Reading a minibinder's interface with a polyketide cyclase

The target is a polyketide cyclase from an Actinomycetota bacterium: MEYETSVDIQAHPELVWRVLMDIVAWPKWTDSVTWLARVEDKPLAEGSEVQIKQPKLKAAVWTVSALVPARSFSWTNSGAGVTTEVDHELVPTTSGTTVTLRVRQSGALAGISGFIGGSATRRSIEEQAAGLLAHCESEPDAEADSNRV

The starting design is a helical minibinder of 69 residues: QSKLEQVLERIAEDAESEEEAEDIRESAKVQKSPRAFHNFLKNVAEPVYPDEEIKEEVFRMADEALAAQ

Co-folded model of the target and the binder:
Amino acid sequence: MEYETSVDIQAHPELVWRVLMDIVAWPKWTDSVTWLARVEDKPLAEGSEVQIKQPKLKAAVWTVSALVPARSFSWTNSGAGVTTEVDHELVPTTSGTTVTLRVRQSGALAGISGFIGGSATRRSIEEQAAGLLAHCESEPDAEADSNRV
Amino acid sequence: QSKLEQVLERIAEDAESEEEAEDIRESAKVQKSPRAFHNFLKNVAEPVYPDEEIKEEVFRMADEALAAQ
């Protein structure tokens, strides 16, 4: 199973990145996450573990597999024969940032899991993208005018 | 039983269901330090306690429990 969604955000990539890296605040702007907790008390980096609770699901540990500041980060969760990877990609645009969220599910039991949960997974990522857009565009400090001649 | 674990049990008992309570208890087992455990308690308490006064009291209990470590 593979799915992606994109949103165009009128905010600088550095602001969007700061919002994404403040992972414990995600429940404030997306209903698809009930809570998150860092397993270690340190900044996110490759190899960091984060526990994520989604509605109707058991909490699961996700491991950061890649992190490139202000450009992208990815994390993975594996269990019960299924591996799920989620990528977050930021691309600068003339008016702000295009953010793409991409999910891939693989493994011996991925066909069963992806079939049953496919529409819920798509809805969750779409809700996260929409919440991120709304939150980033409502931040006064983030929308400070940088236009100059 | 540490003071941090006592706060955990209060939060778990106040969860909406036995399934959520057990999920909270199982999730606590992966926290690798008292500070991570303390932060975890605040994060899971947020959706359990919509009343700000009760939530602030639980946060205070977690702060005091961490300081006693």
């Amino acid at each position: 199973m593979e799915y992606e969604t994109s949103v165009d955000i009128q905010a600088h990539p550095e602001l969007v990145w700061r919002v994404l890296m403040d992972i414990v605040a995600w429940p404030k702007w997306t209903d698809s996450v009930t809570w998150l907790a860092r397993v270690e008390d340190k900044p996110l980096a490759e190899g960091s573990e984060v526990q994520i609770k989604q509605p109707k699901l058991k909490a699961a540990v996700w491991t950061v597999s890649a992190l490139v500041p202000a450009r992208s980060f990815s994390w993975t969760n594996s269990g019960a024969g299924v591996t799920t990877e989620v990528d977050h990609e930021l691309v600068p645009t003339t008016s702000g940032t295009t953010v793409t969220l991409r999910v891939r599910q693989s493994g011996a039991l991925a066909g069963i899991s992806g079939f049953i949960g496919g529409s819920a997974t798509r809805r969750s990522i779409e809700e996260q993208a929409a919440g991120l857009l709304a939150h980033c565009e409502s931040e006064p400090d983030a929308e400070a005018d940088s236009n100059r001649v | 039983q540490s003071k941090l674990e006592q706060v955990l049990e209060r939060i778990a008992e106040d969860a909406e269901s036995e399934e959520e309570a057990e999920d909270i208890r199982e999730s606590a087992k992966v926290q690798k330090s008292p500070r991570a455990f303390h932060n975890f308690l605040k994060n899971v308490a947020e959706p359990v306690y919509p009343d700000e006064e009760i939530k602030e009291e639980v946060f205070r209990m977690a702060d005091e429990a961490l300081a006693a470590q």

The site on the target includes strand residues Thr34 to Arg38, Gln51, Lys53 and Val61, with loops carrying Val39 to Asp41 and Leu57 to Ala59. The binder faces it with helix 2, helix 3 and the loop between them. All structures and effects on binding here are a prediction model's estimates, not measurements. Every substitution is in the binder, and each mutant is compared with the baseline, the best design so far.

Q: What does Q1M/P47H do, at the N-terminus and in helix 3?

A: Predicted affinity rises, and this becomes the baseline. The binder's Pro47 rested against target Thr34, while histidine also reaches Trp35. Position 1 makes no lasting contact either way, so the wider reach is the likelier cause, though it is not tested alone.

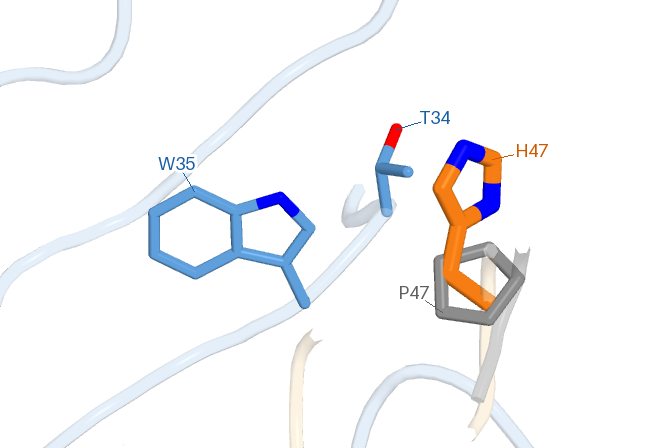
P47H beside target Thr34 and Trp35, with the old side chain gray, the new one orange and target residues blue. Each close-up shows one of several predicted models, with close polar atoms joined by dashes; a bond that most other predictions lack is treated as absent in the text.

Q: How does V30E/K32S fare, in helix 2 and the following loop?

A: Predicted affinity falls sharply, and no reliable binding arrangement emerges. Binder Lys32 lay against target Val39 and formed salt bridges with Glu40 and Glu49, which serine cannot make. Binder Val30 only grazed the target, but glutamate there adds negative charge near this acidic patch. Either change could be responsible.

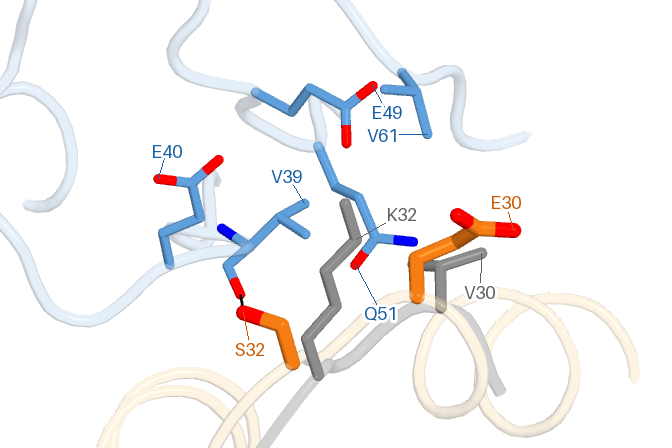
V30E/K32S with target Val39, Glu40, Glu49 and Gln51.

Q: What about S27Y/F40V, in helices 2 and 3?

A: The predicted loss is large, with no dependable placement for the binder. Its Ser27 and Phe40 both leaned on target Trp35, the serine also hydrogen-bonding to Gln51 and the phenylalanine covering Ala37. Tyrosine may crowd one spot while valine underfills the other.

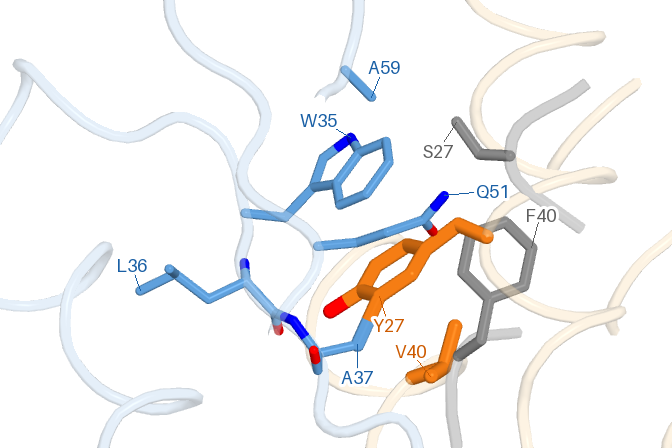
S27Y/F40V with target Trp35, Ala37 and Gln51.

Q: And S27R/S33A, in helix 2 and the loop?

A: Predicted affinity drops steeply, and the docking is again uncertain. Binder Ser33 had no persistent contact, which points tentatively to position 27. A long, positive arginine may fit poorly where serine nestled against target Trp35 and Gln51, near Lys53.

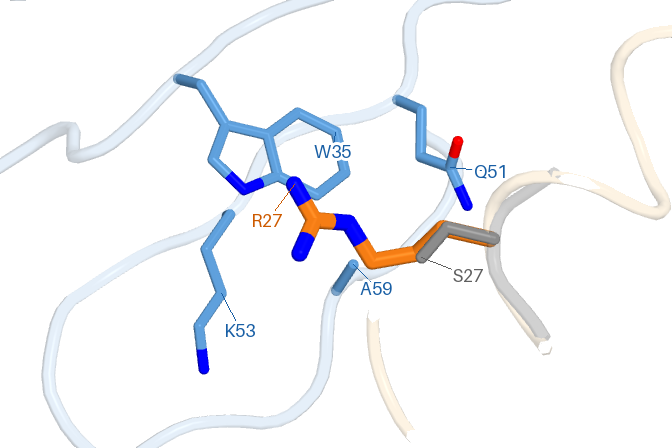
S27R, laid onto the earlier design's pose, with target Trp35, Gln51 and Lys53.

Q: What follows from S33E/V44L, in the loop and helix 3?

A: It is predicted to weaken binding greatly. Binder Leu44 sits on target Trp35 as valine did, and the new Glu33 brushes the like-charged target Asp41. Binder Lys32 loses its hold on target Val39 and Glu49. Charge repulsion and leucine's extra bulk are both plausible causes.

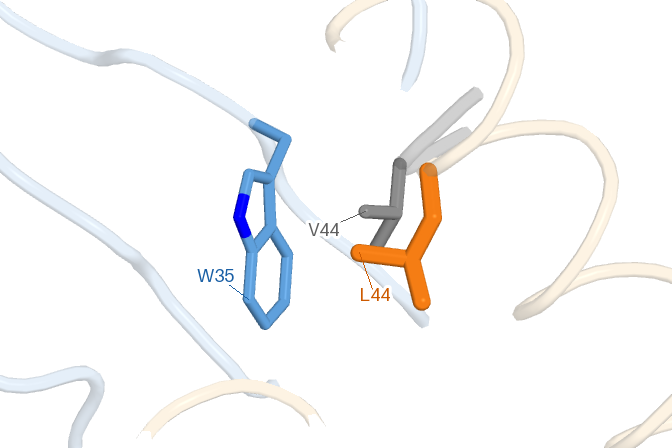
V44L beside target Trp35.

Q: What does R35Y do in helix 3?

A: Predicted affinity decreases. Binder Arg35 lay against target Asp41 and formed a salt bridge with it. Tyrosine keeps the contact but has no charge, so the lost attraction may contribute.

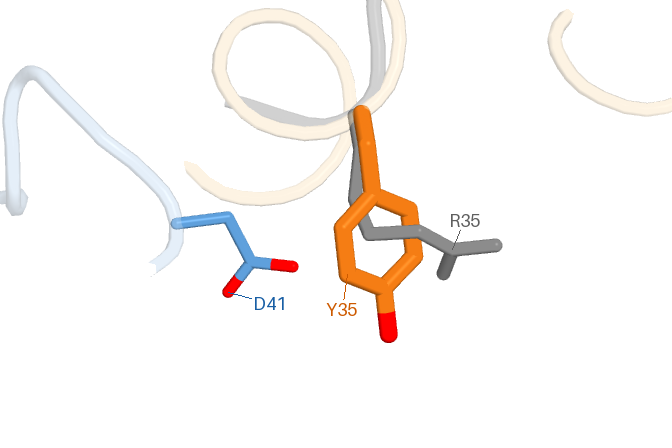
R35Y beside target Asp41.

Q: How does F40Y, also in helix 3, turn out?

A: It brings a large predicted loss, and the binder finds no convincing position. Its Phe40 covered target Trp35 and Ala37. Tyrosine adds only a hydroxyl, suggesting that this spot has little room or no partner for a polar group.

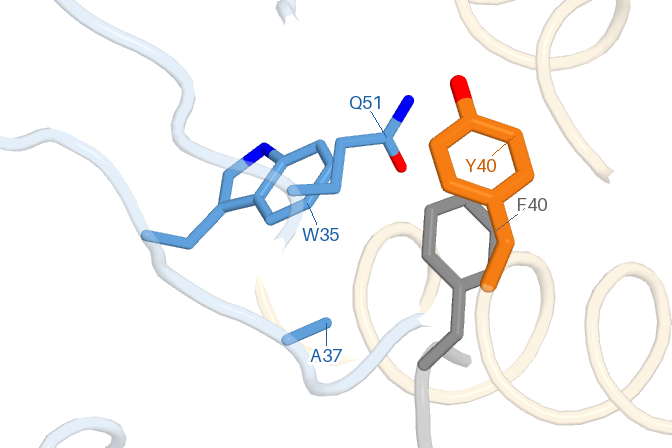
F40Y with target Trp35, Ala37 and Gln51.

Q: What happens with D23L/A36L, in helices 2 and 3?

A: Predicted affinity falls a long way, and the binder shifts. Its Asp23 paired with target Lys53 and hydrogen-bonded to the Ala59 backbone, whereas leucine only rests against Leu57 and Lys58. At binder position 36, a light touch on target Arg38, Val39 and Asp41 becomes a light touch on Glu49 and Gln51. Lost polar anchoring or added bulk could explain the move.

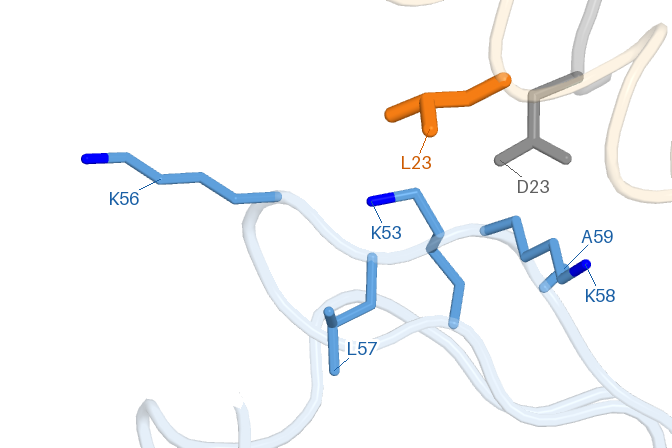
D23L with target Lys53, Leu57, Lys58 and Ala59.

Q: What is the effect of F40L?

A: Predicted affinity decreases sharply. Leucine meets the same target residues, Trp35 and Ala37, so the contacts alone do not explain it. Phenylalanine's flat ring presumably fits them more closely.

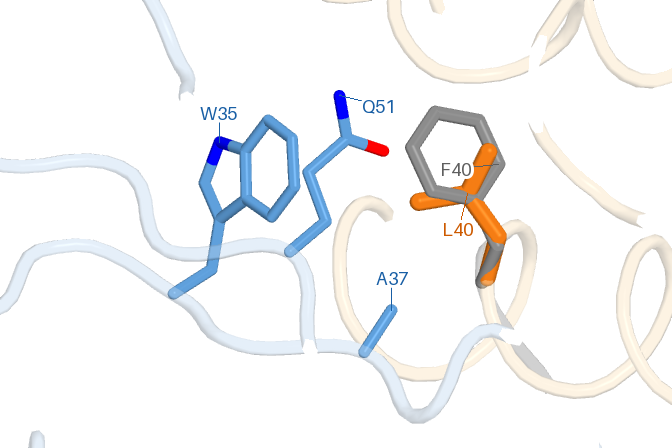
F40L with target Trp35, Ala37 and Gln51.

Q: Where does R35G/H47A, both in helix 3, leave the design?

A: Predicted affinity is essentially unchanged, and the baseline stays. Binder Ala47 still meets target Thr34 and Trp35, while Gly35 gives up the salt bridge to target Asp41. Binder Glu20 gains a salt bridge to target Lys53, and binder Val30 settles against target Val39, perhaps compensating. The Arg35 charge pair therefore looks dispensable, at least in this combination.

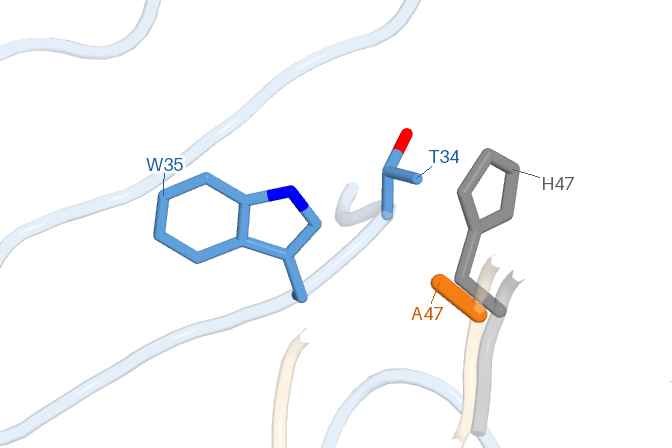
H47A beside target Thr34 and Trp35.

Q: What results when S27Q accompanies F40L?

A: The pair is predicted to weaken binding markedly. Binder Gln27 keeps serine's partners, target Trp35 and Gln51, and adds a hydrogen bond to the Ala59 backbone. Binder Leu40 still meets target Trp35 and Ala37. F40L alone already gave a large predicted loss, and the added contacts do not rescue it.

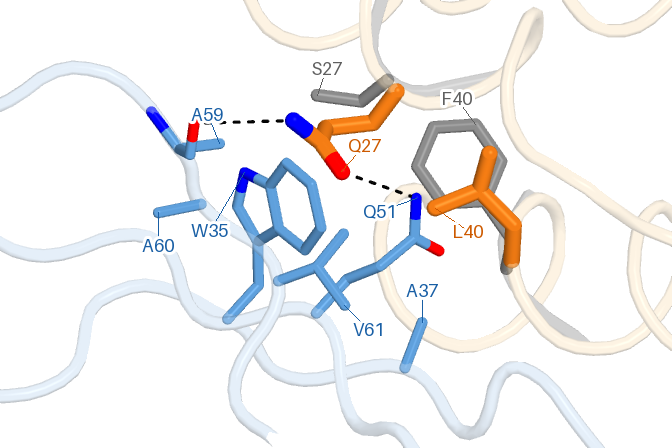
S27Q/F40L with target Trp35, Ala37, Gln51 and Ala59.

Q: What does N43A do in helix 3?

A: Predicted affinity increases, and the substitution is carried forward. Binder Asn43 touched target Val24 and hydrogen-bonded to the Leu36 backbone, while alanine only skims Trp35, Leu36 and Ala37. The contacts offer no clear reason. Alanine may stabilize the helix or avoid the cost of burying a polar amide.

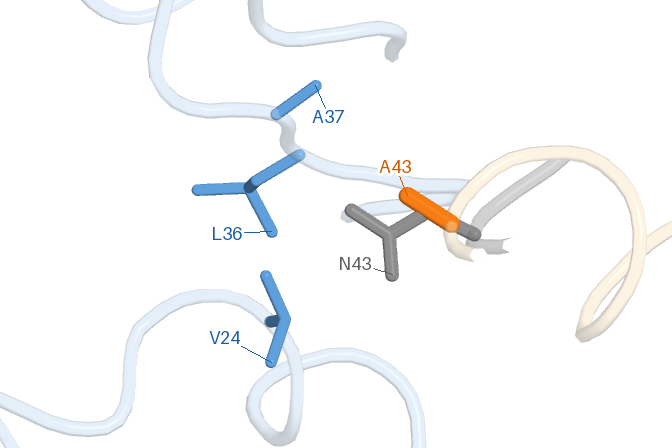
N43A with target Val24, Leu36 and Ala37.

Q: How does R35P/L66A fare, in helices 3 and 4?

A: The result is a predicted loss. Binder Pro35 touches target Asp41 without a salt bridge, and position 66 has no regular target contact before or after. Since the glycine mutant managed without that bridge, proline's rigidity or poorer packing within the binder at position 66 may matter too.

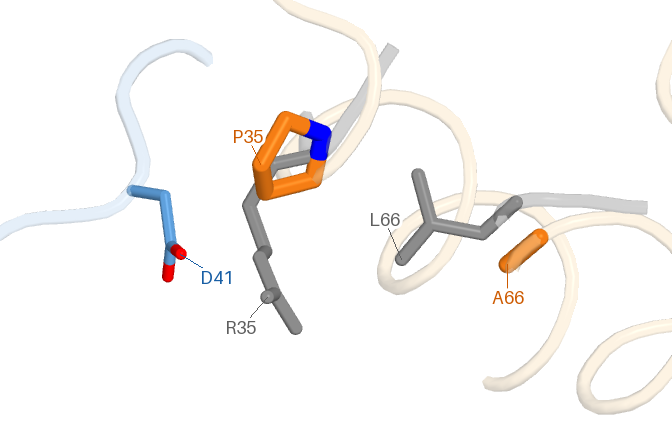
R35P/L66A with target Asp41.

Q: What about S27D by itself?

A: Predicted affinity falls. Aspartate lies against target Trp35 and Ala59 but lacks serine's hydrogen bond to Gln51. Binder Asp23 also lets go of target Lys58 and Ala59, and binder Phe40 leaves target Ala37. A charge here seems to unsettle neighboring contacts.

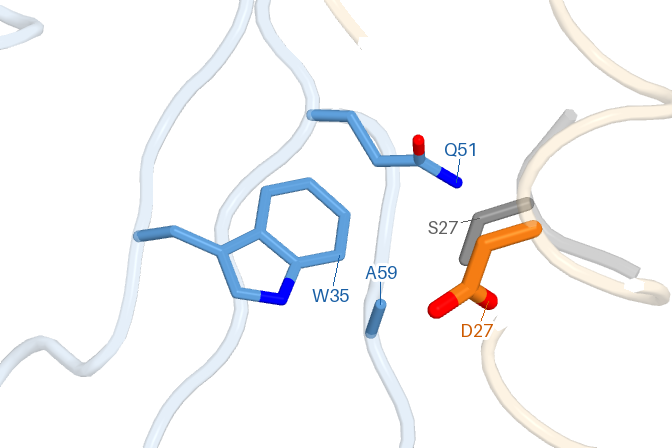
S27D with target Trp35, Gln51 and Ala59.

Q: What comes of H47L?

A: It is predicted to weaken binding. Leucine keeps target Thr34 but loses Trp35, and binder Asp23 and Ser27 lose hydrogen bonds to the target, despite some new contacts elsewhere. Histidine and alanine both reached Trp35 while proline and leucine do not, suggesting that this contact helps.

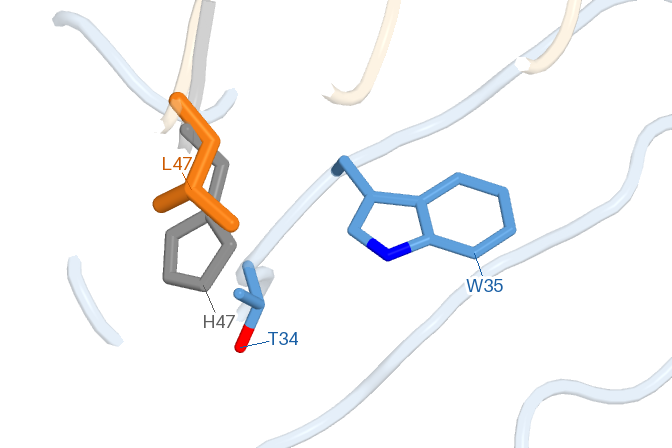
H47L beside target Thr34 and Trp35.

Q: What does Q31Y do in the loop after helix 2?

A: Predicted affinity rises strongly, giving a new baseline. Binder Gln31 simply hydrogen-bonded to target Gln51. Tyrosine preserves that bond and lays its ring against Ala37, Val39 and Gln51. This added packing apparently outweighs the loss of binder Ser27's bond to target Gln51 and of binder Lys32's contacts with target Val39 and Glu49.

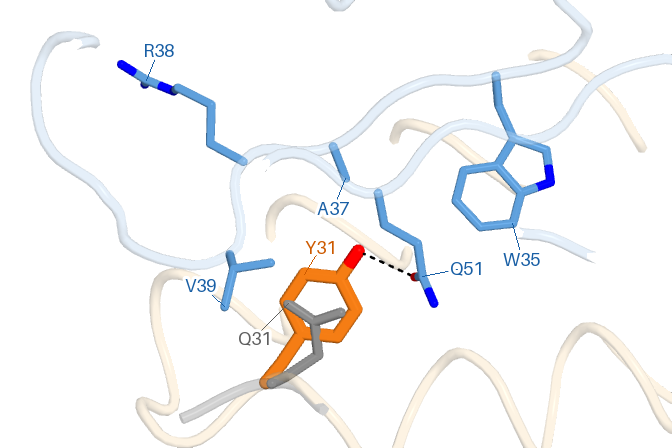
Q31Y with target Ala37, Val39 and Gln51.

Q: How does F40D affect this baseline?

A: Predicted affinity plunges, and no trustworthy complex forms in the model. Aspartate replaces the ring on target Trp35 and Ala37 with a short, charged group that is probably costly to bury against nonpolar surface.

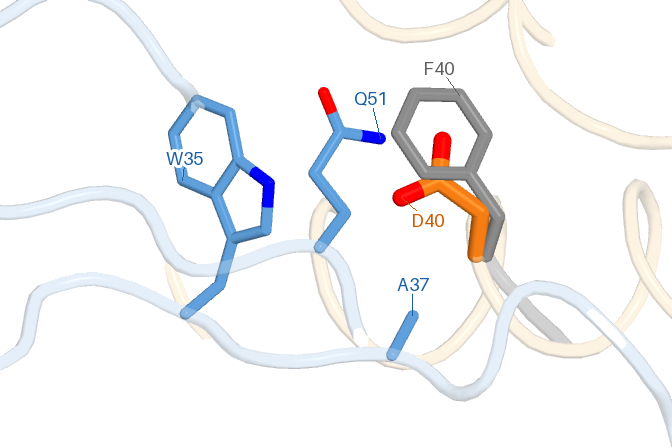
F40D with target Trp35, Ala37 and Gln51.

Q: And V44E, a turn further along helix 3?

A: There is a large predicted loss. Glutamate keeps valine's contact with target Trp35 and adds a hydrogen bond to it. However, binder His47 loses that tryptophan, binder Phe40 loses target Ala37, and binder Asp23 loses its bond to target Ala59. The new bond probably cannot repay a buried charge and disturbed neighbors.

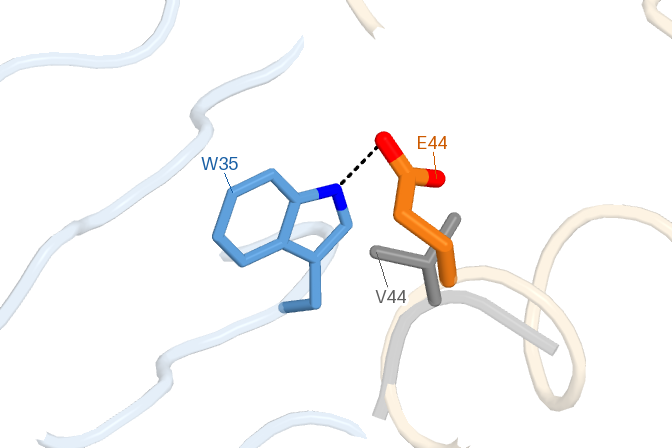
V44E beside target Trp35.

The best design overall combines Q1M/P47H/N43A/Q31Y. Its interface is modelled with confidence, and its predicted affinity is far above that of the start: MSKLEQVLERIAEDAESEEEAEDIRESAKVYKSPRAFHNFLKAVAEHVYPDEEIKEEVFRMADEALAAQ

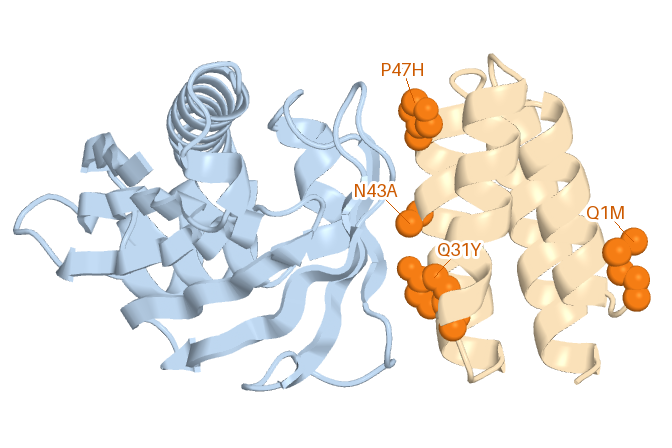
The final complex, with the target pale blue, the binder pale orange and side chains that differ from the start shown as orange spheres.

The predictions favor a binder built around target Trp35, surrounded by binder Ser27, Phe40, Val44 and His47. They prefer phenylalanine specifically at 40, a small neutral residue at 27 and a compact nonpolar one at 44, although several substitutions at these positions come only in pairs. Histidine suits 47, alanine suits 43, and tyrosine at 31 both covers target Ala37 and Val39 and hydrogen-bonds to Gln51.

At the edges of the final model, binder Asp23 holds target Lys58 and the Ala59 backbone, while binder Arg35 and Asn39 meet target Asp41, with no Arg35 salt bridge remaining. The predictions argue against negative charge at binder positions 27, 40 and 44, against leucine at 40 or 47, and against tyrosine at 35 or 40. Overall, they favor a close, largely nonpolar fit over extra hydrogen bonds that disturb it.